# Designing a minibinder for an Asp23/Gls24 family protein

The target is an Asp23/Gls24 family envelope stress response protein from Pseudonocardia, or possibly one domain of it.

Target sequence: MTEVRYHVGERLLARLAARHARQVPGVAGLHPAGATARVEGGSAEVALAIVTRLGYNCRDVAVAVQRAVGGALTRYTGLDVRVRVTITDVLLD

The site includes a target strand running through V85, T86 and I87, a helix bearing C58, R59, A62 and Q66, and the loop from L54 to N57.

Starting 92-residue minibinder: SRKYLIILLGPFGNDDVSPEVTNKNADLTEEQIEEIKKVAEKLPPNPSEEEMEKIKEELKPLLEKFGKDYEIKIYKQPGPQVIILIMIKKKR

In silico complex, binder last:
Amino acid sequence: MTEVRYHVGERLLARLAARHARQVPGVAGLHPAGATARVEGGSAEVALAIVTRLGYNCRDVAVAVQRAVGGALTRYTGLDVRVRVTITDVLLD
Amino acid sequence: SRKYLIILLGPFGNDDVSPEVTNKNADLTEEQIEEIKKVAEKLPPNPSEEEMEKIKEELKPLLEKFGKDYEIKIYKQPGPQVIILIMIKKKR
């Protein structure tokens, strides 16, 4: 029997995380392949590598991403979601 | 093309939020980057313009030792927790 399509939950979760992260003021984008998710048991770990805009405090942006993504994904999954955010670049003008 | 190193300094205060040193073809080795970080980390929290200028002056001879011309810019990102952005850009 082929694997059930529901297996794509981690890829879907990563895409949802990236979508929510991009909506946070001060996020200029994500590093390539910069959204991953791993689900095990009752927990999910989401890793985001973001690019922030120069005019924003990058810590504040990263914390806002953590909150926005964590809240949204917890609502969608009912899992215990941990969000790790790395600031990999700052967009310069 | 854009060739630079970015170092972010400040109290991130959260194990799940971390800065990564950005190295976009700055032609610097890991050892050289570590030397630059050691000087940069001498900045106090929320530094004055004079304190930032002093660090620029300390970085200049270090970068000259490493090779070709570099431009140094230091930005203070205001907020409840001040973050310092140090950009070292390779000149053409």

All structures and binding changes here are computed predictions, and none is confirmed by measurement. Each mutant is made from the running best, initially the starting design, and its replacements carry forward only if predicted binding improves. Replaced residues always belong to the binder.

## 1. Mutant L8E+E20Y+Q81F

Problem: L8 rests against target C58, I87 and V90. E20 pairs backbones with target I87 and touches T86 and T88, while Q81 contacts target N57 and R59. Is L8E+E20Y+Q81F predicted to be affinity-enhancing, affinity-reducing or neutral?

Solution: Strongly affinity-reducing, by prediction. No reliable bound arrangement emerges. Burying a charge at position 8 is a plausible cause, but the three replacements cannot be separated.

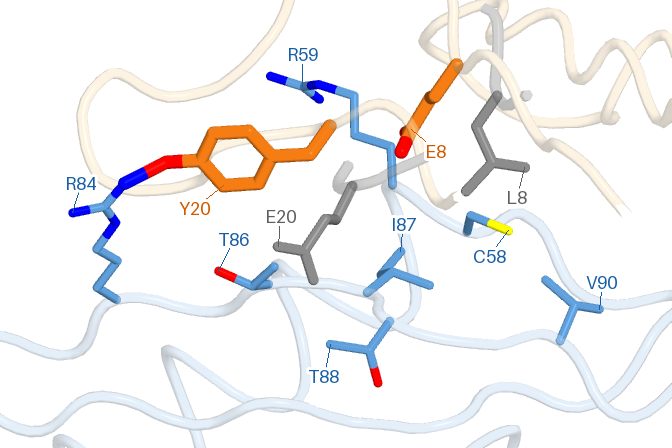
E20Y and L8E near target C58, T86, I87 and V90, with old side chains gray, new ones orange and target residues blue. Dashes in these pictures mark polar contacts in a single prediction; the text counts only contacts that most of the models share.

## 2. Mutant L8F+K24R+Q77R

Problem: L8 covers a nonpolar target patch, K24 forms a salt bridge with target D89, and Q77 hydrogen-bonds to the backbone of target Y56 and C58. L8F+K24R+Q77R: keep or toss, binding-wise?

Solution: Either, as predicted binding hardly changes, so the running best stays. F8 retains the same partners, R24 preserves the salt bridge, and R77 bonds to the backbone of target L54 instead. Conserving the chemistry at 8 and 24 may explain the tolerance.

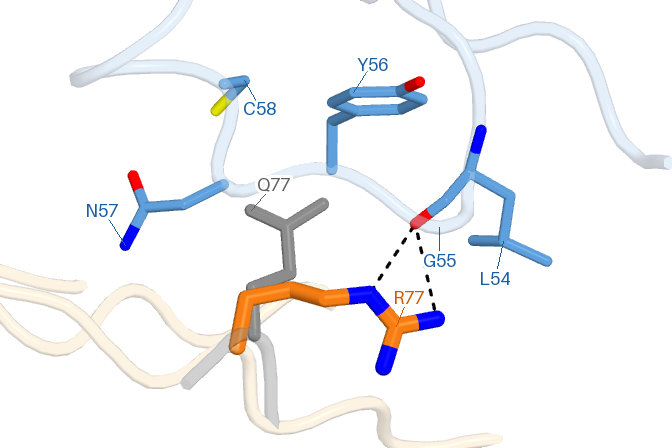
Q77R beside the target stretch from L54 to C58.

## 3. Mutant F12Y

Problem: F12 lies against target C58, R59 and I87, and its backbone hydrogen-bonds to R59. Does F12Y lose predicted affinity?

Solution: Yes, affinity is predicted to fall. Y12 keeps only its packing against target R59. The added hydroxyl probably suits the nonpolar surface of target C58 and I87 poorly.

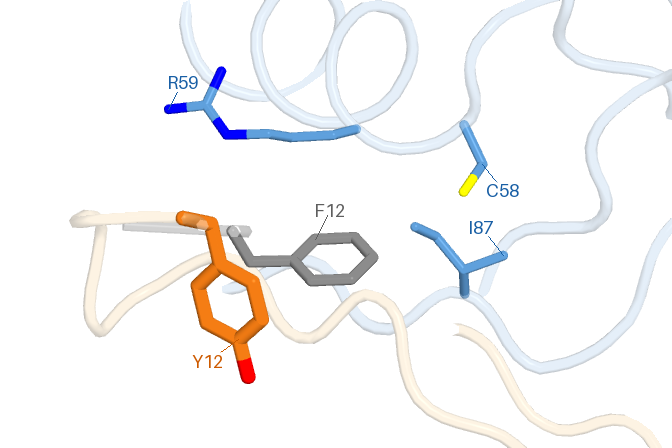
F12Y with target C58, R59 and I87.

## 4. Mutant D16E

Problem: D16 forms a salt bridge with target R82, touches R84 and pairs backbones with target V85. Is the predicted effect of D16E enhancing, neutral or detrimental?

Solution: Neutral in the prediction. E16 keeps the salt bridge and backbone pairing. It gains a hydrogen bond to target Q66 while binder N14 loses its own, which may amount to an even trade.

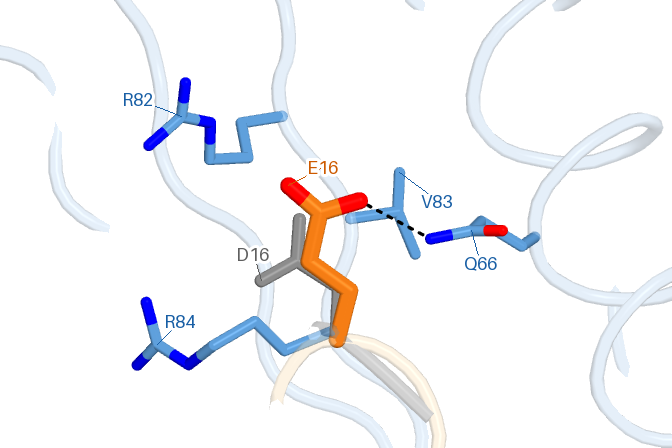
D16E among target Q66, R82 and R84.

## 5. Mutant Q77E

Problem: Q77 hydrogen-bonds to the backbone of target Y56 and C58 and also contacts N57. Is Q77E predicted to be affinity-enhancing, affinity-reducing or neutral?

Solution: Affinity-reducing, as modelled. E77 keeps the bond to target C58 but loses that to Y56, and binder Y75 leaves target L54. Unlike glutamine, glutamate cannot donate a side-chain hydrogen bond to a backbone carbonyl, which may weaken its hold on this loop.

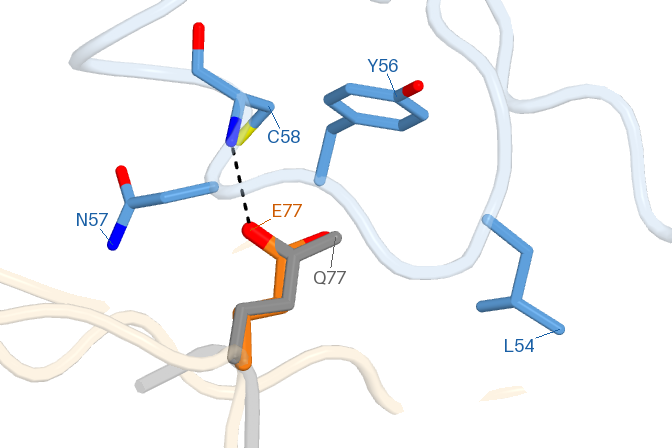
Q77E with target L54, Y56, N57 and C58.

## 6. Mutant D16N

Problem: D16 pairs its charge with target R82 and its backbone with target V85. D16N: keep or toss, binding-wise?

Solution: Either. Predicted binding is essentially unaffected, and D16 stays. N16 swaps the salt bridge for a hydrogen bond to target R82 and retains the backbone pairing, suggesting that the charge is dispensable.

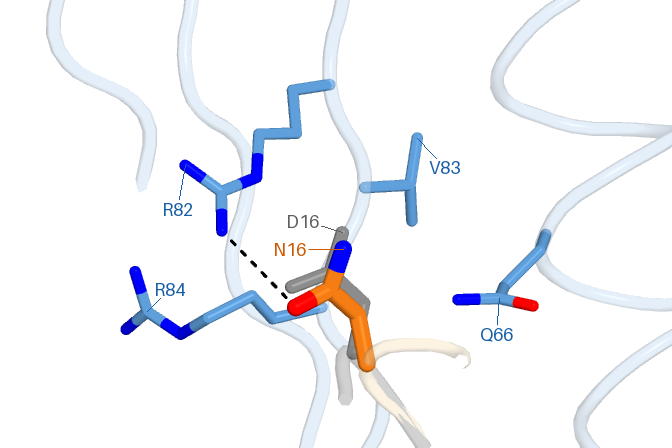
D16N near target Q66, R82 and R84.

## 7. Mutant V17G

Problem: V17, on the binder strand that pairs with the target, leans on A62 in the target helix. Does V17G lose predicted affinity?

Solution: Yes, the predicted loss is large, and the complex can no longer be modelled with confidence. Glycine removes the nonpolar side chain and loosens the backbone, so both packing and strand pairing probably suffer.

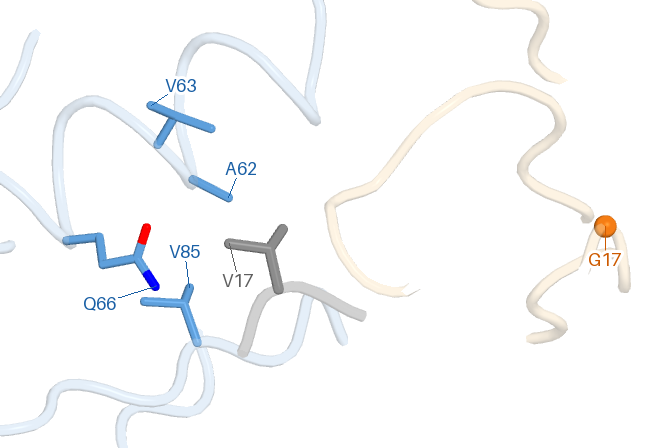
V17G laid onto the earlier design's pose, with target A62, V63, Q66 and V85.

## 8. Mutant S18D+Q77M+L85I

Problem: S18 pairs backbones with target V85 and I87, Q77 hydrogen-bonds to the target loop, and L85 touches target V90. Is the predicted effect of S18D+Q77M+L85I enhancing, neutral or detrimental?

Solution: Detrimental to predicted affinity. D18 keeps the pairing, but M77 trades hydrogen bonds for contact with target L54 and G55, and I85 shifts to target L92. Binder L8 and F12 also lose some nonpolar contact. Any of these changes could contribute.

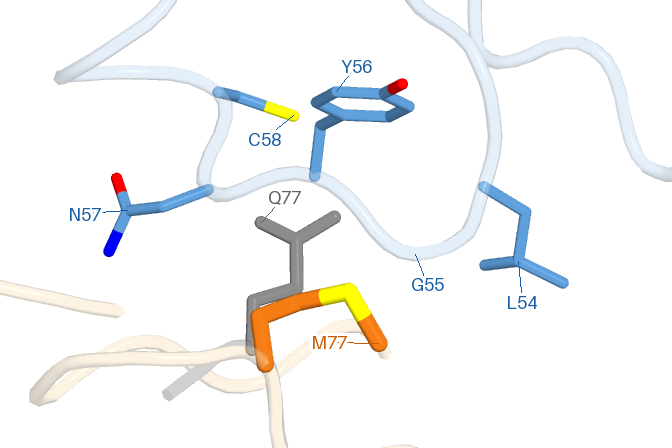
Q77M along the target stretch from L54 to C58.

## 9. Mutant R2F

Problem: R2, near the binder's N-terminus, only grazes target L92. Is R2F predicted to be affinity-enhancing, affinity-reducing or neutral?

Solution: The prediction is affinity-reducing. F2 finds no lasting partner, and binder L8 loses contact with target C58. The local contacts do not explain the decline.

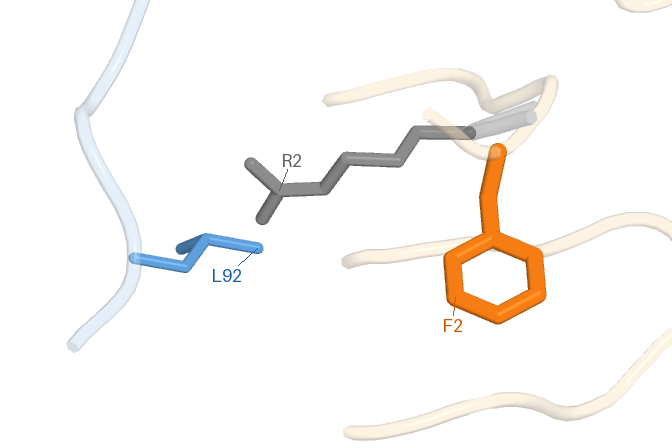
R2F near target L92.

## 10. Mutant Y4N

Problem: Y4, on the binder's first strand, lies against target D89 and hydrogen-bonds to it. Y4N: keep or toss, binding-wise?

Solution: Toss; predicted binding worsens. N4 loses both interactions. Asparagine can form hydrogen bonds, but it is probably too short to reach from here.

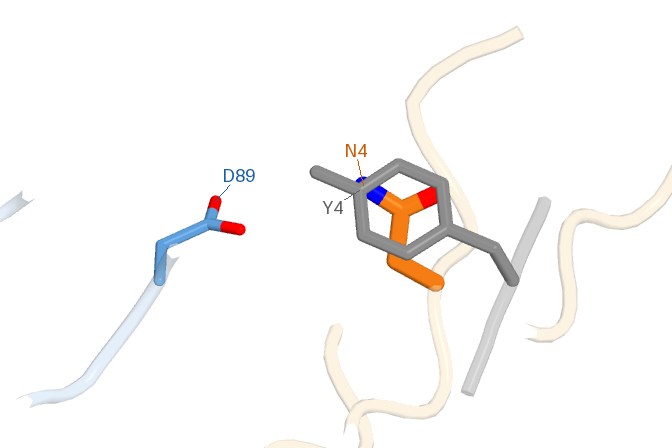
Y4N with target D89.

## 11. Mutant R2M+Q77E+M87F

Problem: R2 brushes target L92, M87 rests on it, and Q77 bonds to the backbone of target Y56 and C58. Does R2M+Q77E+M87F lose predicted affinity?

Solution: No, predicted affinity is preserved, though nothing carries forward. M2 takes up contact with target L92 as F87 leaves it, and E77 still bonds to target C58. Since Q77E alone is unfavorable, the other replacements apparently compensate, but their shares are unknown.

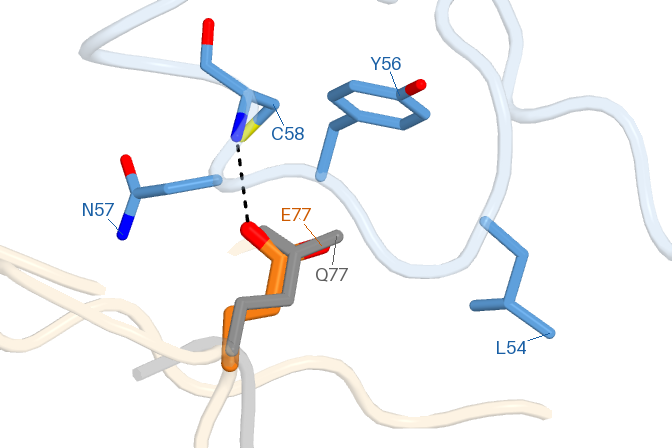
Q77E beside target L54, Y56, N57 and C58.

## 12. Mutant R2K+P80V+Q81E

Problem: R2 and P80 only skim target L92 and D60, respectively. Q81 touches target R59, and its backbone bonds to target N57. Is the predicted effect of R2K+P80V+Q81E enhancing, neutral or detrimental?

Solution: Detrimental, as computed. K2 and V80 make no persistent contact. E81 bonds to the backbone of target C58 and R59, while binder Q77 lets go of target N57 and C58. This rearrangement may be costly, but no replacement is isolated.

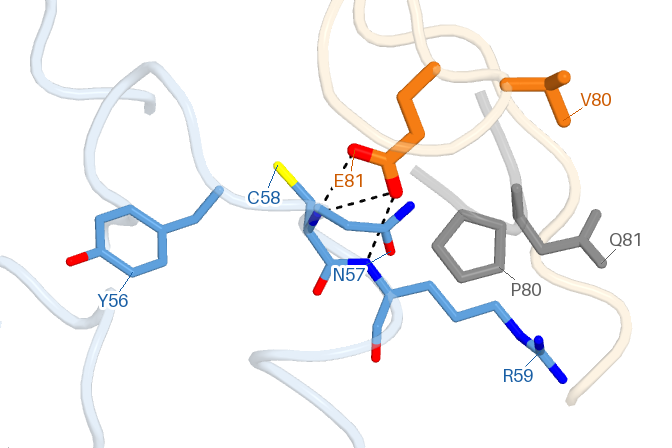
Q81E and P80V with target Y56 through R59, the old binder laid onto the new pose.

## 13. Mutant V21N

Problem: V21 sits between the binder's second and third strands and has no regular target partner. Is V21N predicted to be affinity-enhancing, affinity-reducing or neutral?

Solution: Affinity-reducing in the model. N21 has no partner either, and neighboring binder E20 loses contact with target T86. Valine may help hold the extended backbone in shape, though the contacts leave the cause unclear.

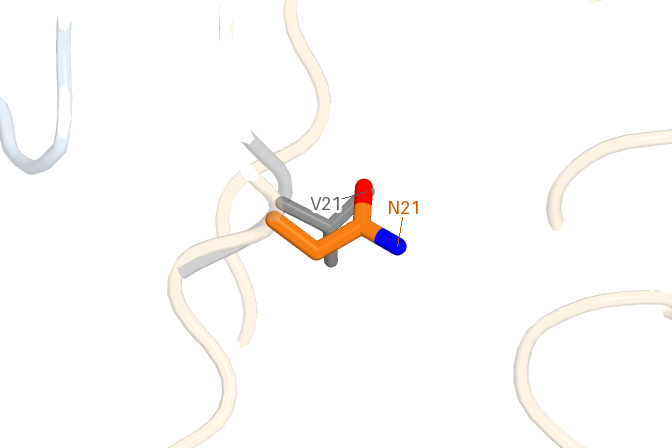
V21N, with no target residue close enough to be drawn.

## 14. Mutant F12H

Problem: The ring of F12 spans target C58, R59 and I87. F12H: keep or toss, binding-wise?

Solution: Toss; predicted binding worsens sharply. H12 makes only glancing contact with target R59, and binder L8 loses target V90. Together with F12Y, this suggests that the site needs a nonpolar side chain, and a ring alone is not enough.

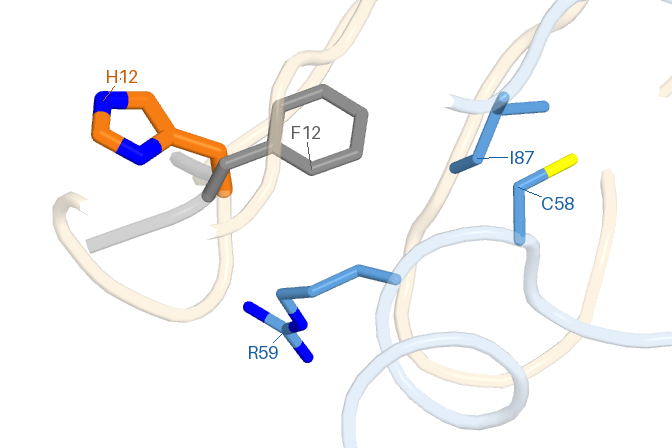
F12H with target C58, R59 and I87.

## 15. Mutant T22D

Problem: T22 hydrogen-bonds to the backbone of target T88 and touches target D89. Does T22D lose predicted affinity?

Solution: Yes, a loss is predicted. D22 pairs backbones with target T88, but both it and binder Y4 lose contact with target D89. Repulsion between the aspartates is a likely reason.

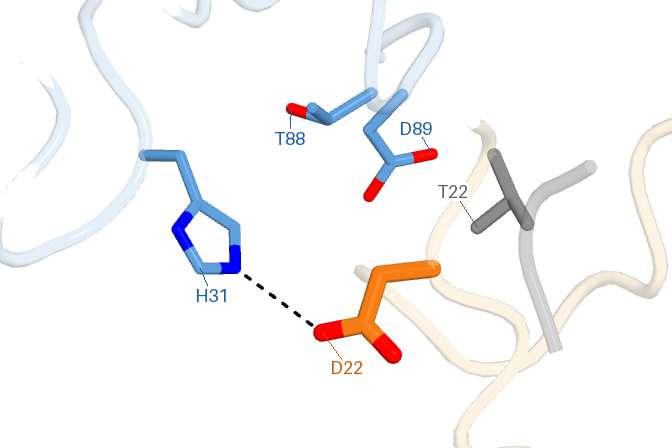
T22D near target H31, T88 and D89.

## 16. Mutant N14H+S18V+T22Y

Problem: N14 hydrogen-bonds to target Q66, S18 pairs backbones with target V85 and I87, and T22 contacts target T88 and D89. Is the predicted effect of N14H+S18V+T22Y enhancing, neutral or detrimental?

Solution: Severely detrimental, by prediction. H14 merely brushes the target helix, V18 loses the pairing with target I87, and Y22 touches target T88 without a hydrogen bond. The added bulk may pry the strands apart, though no single replacement can be blamed.

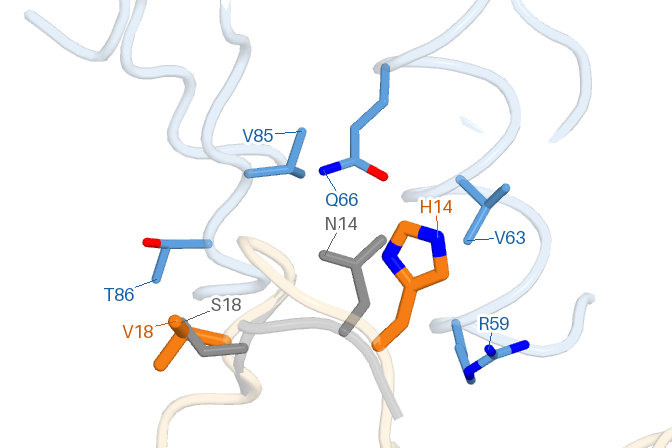
S18V and N14H with target R59, V63, Q66, V85 and T86.

## 17. Mutant N14D

Problem: N14, in a binder loop, hydrogen-bonds to target Q66. Is N14D predicted to be affinity-enhancing, affinity-reducing or neutral?

Solution: Neutral, as modelled, so N14 stays. D14 holds no target contact, and the backbone of binder F12 loses its bond to target R59. Both bonds appear expendable, as they do with D16E and D16N.

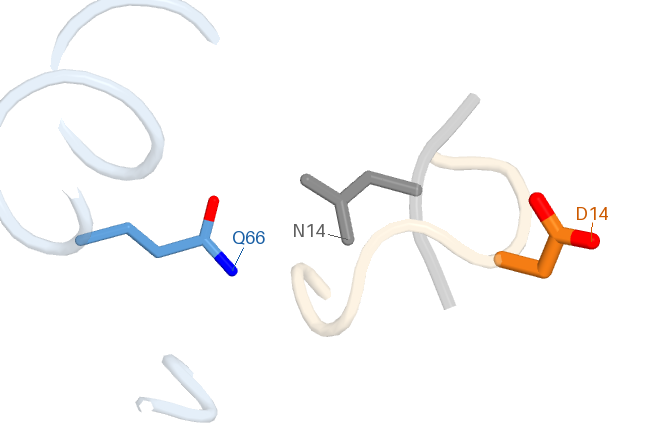
N14D near target Q66.

## 18. Mutant L8I

Problem: L8, on the binder's first strand, sits against target C58, I87 and V90. L8I: keep or toss, binding-wise?

Solution: Keep; predicted binding improves, and this mutant becomes the running best. I8 has the same partners, while binder Q77 shifts from target N57 toward G55 and binder P78 settles against target G55 and Y56. Isoleucine favors strands and may fit the patch better, though the contacts do not establish why.

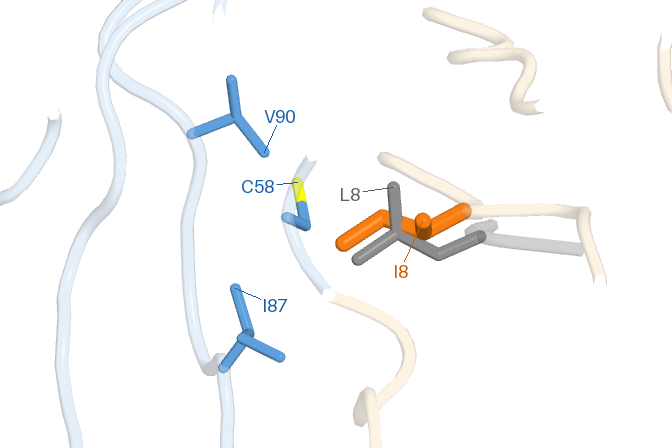
L8I against target C58, I87 and V90.

## 19. Mutant I6L+D16G+P61K

Problem: In the running best, which now carries L8I, I6 touches target V90. D16 forms salt bridges with target R82 and R84 and pairs backbones with V85. P61, in the binder's second helix, has no lasting target contact. Does I6L+D16G+P61K lose predicted affinity?

Solution: No, it gains predicted affinity and becomes the running best. L6 still touches target V90, G16 keeps only the backbone pairing, and K61 makes no steady contact. Binder D15 gains a backbone bond to target Q66, binder V17 reaches target V63, and binder I83 meets target V90. Glycine may let the loop settle closer, but the credit belongs to the combination.

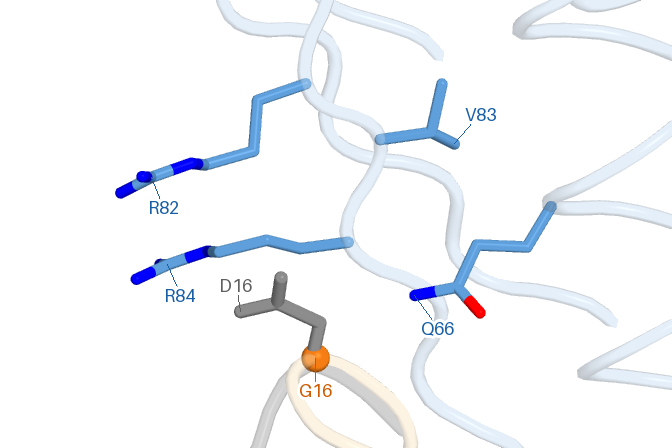
D16G near target Q66, R82 and R84.

## The final design

The best design overall carries I6L+L8I+D16G+P61K. It is predicted to bind far better than the starting design, and its interface is modelled with confidence.

Final sequence: SRKYLLIILGPFGNDGVSPEVTNKNADLTEEQIEEIKKVAEKLPPNPSEEEMEKIKEELKKLLEKFGKDYEIKIYKQPGPQVIILIMIKKKR

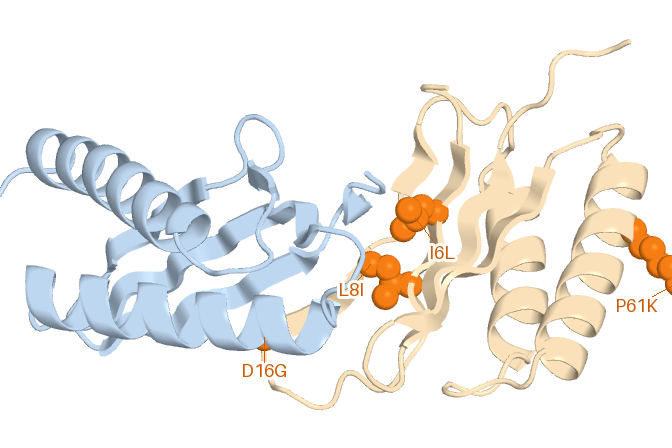
The whole final complex, with the target pale blue, the binder pale orange and side chains that differ from the start as orange spheres.

## What this target wants from a binder

The predictions favor a binder that pairs its backbone at positions 16, 18 and 20 with target V85 and I87. Nonpolar side chains flank this pairing: isoleucine at 8 and phenylalanine at 12 cover target C58 and I87, valine at 17 meets target A62 and V63, and positions 6, 8 and 83 gather around target V90.

Around target D89, they favor tyrosine at binder position 4, threonine at 22 and a positive charge at 24. At the target loop, glutamine at 77 suits the exposed backbone. The charge at binder position 16 and the hydrogen bond from 14 appear optional.

The predictions disfavor polar rings at 12, glycine at 17, asparagine at 4, aspartate at 22 and glutamate at 77 as a lone replacement. Even positions with little target contact need care, since R2F and V21N each lower predicted affinity.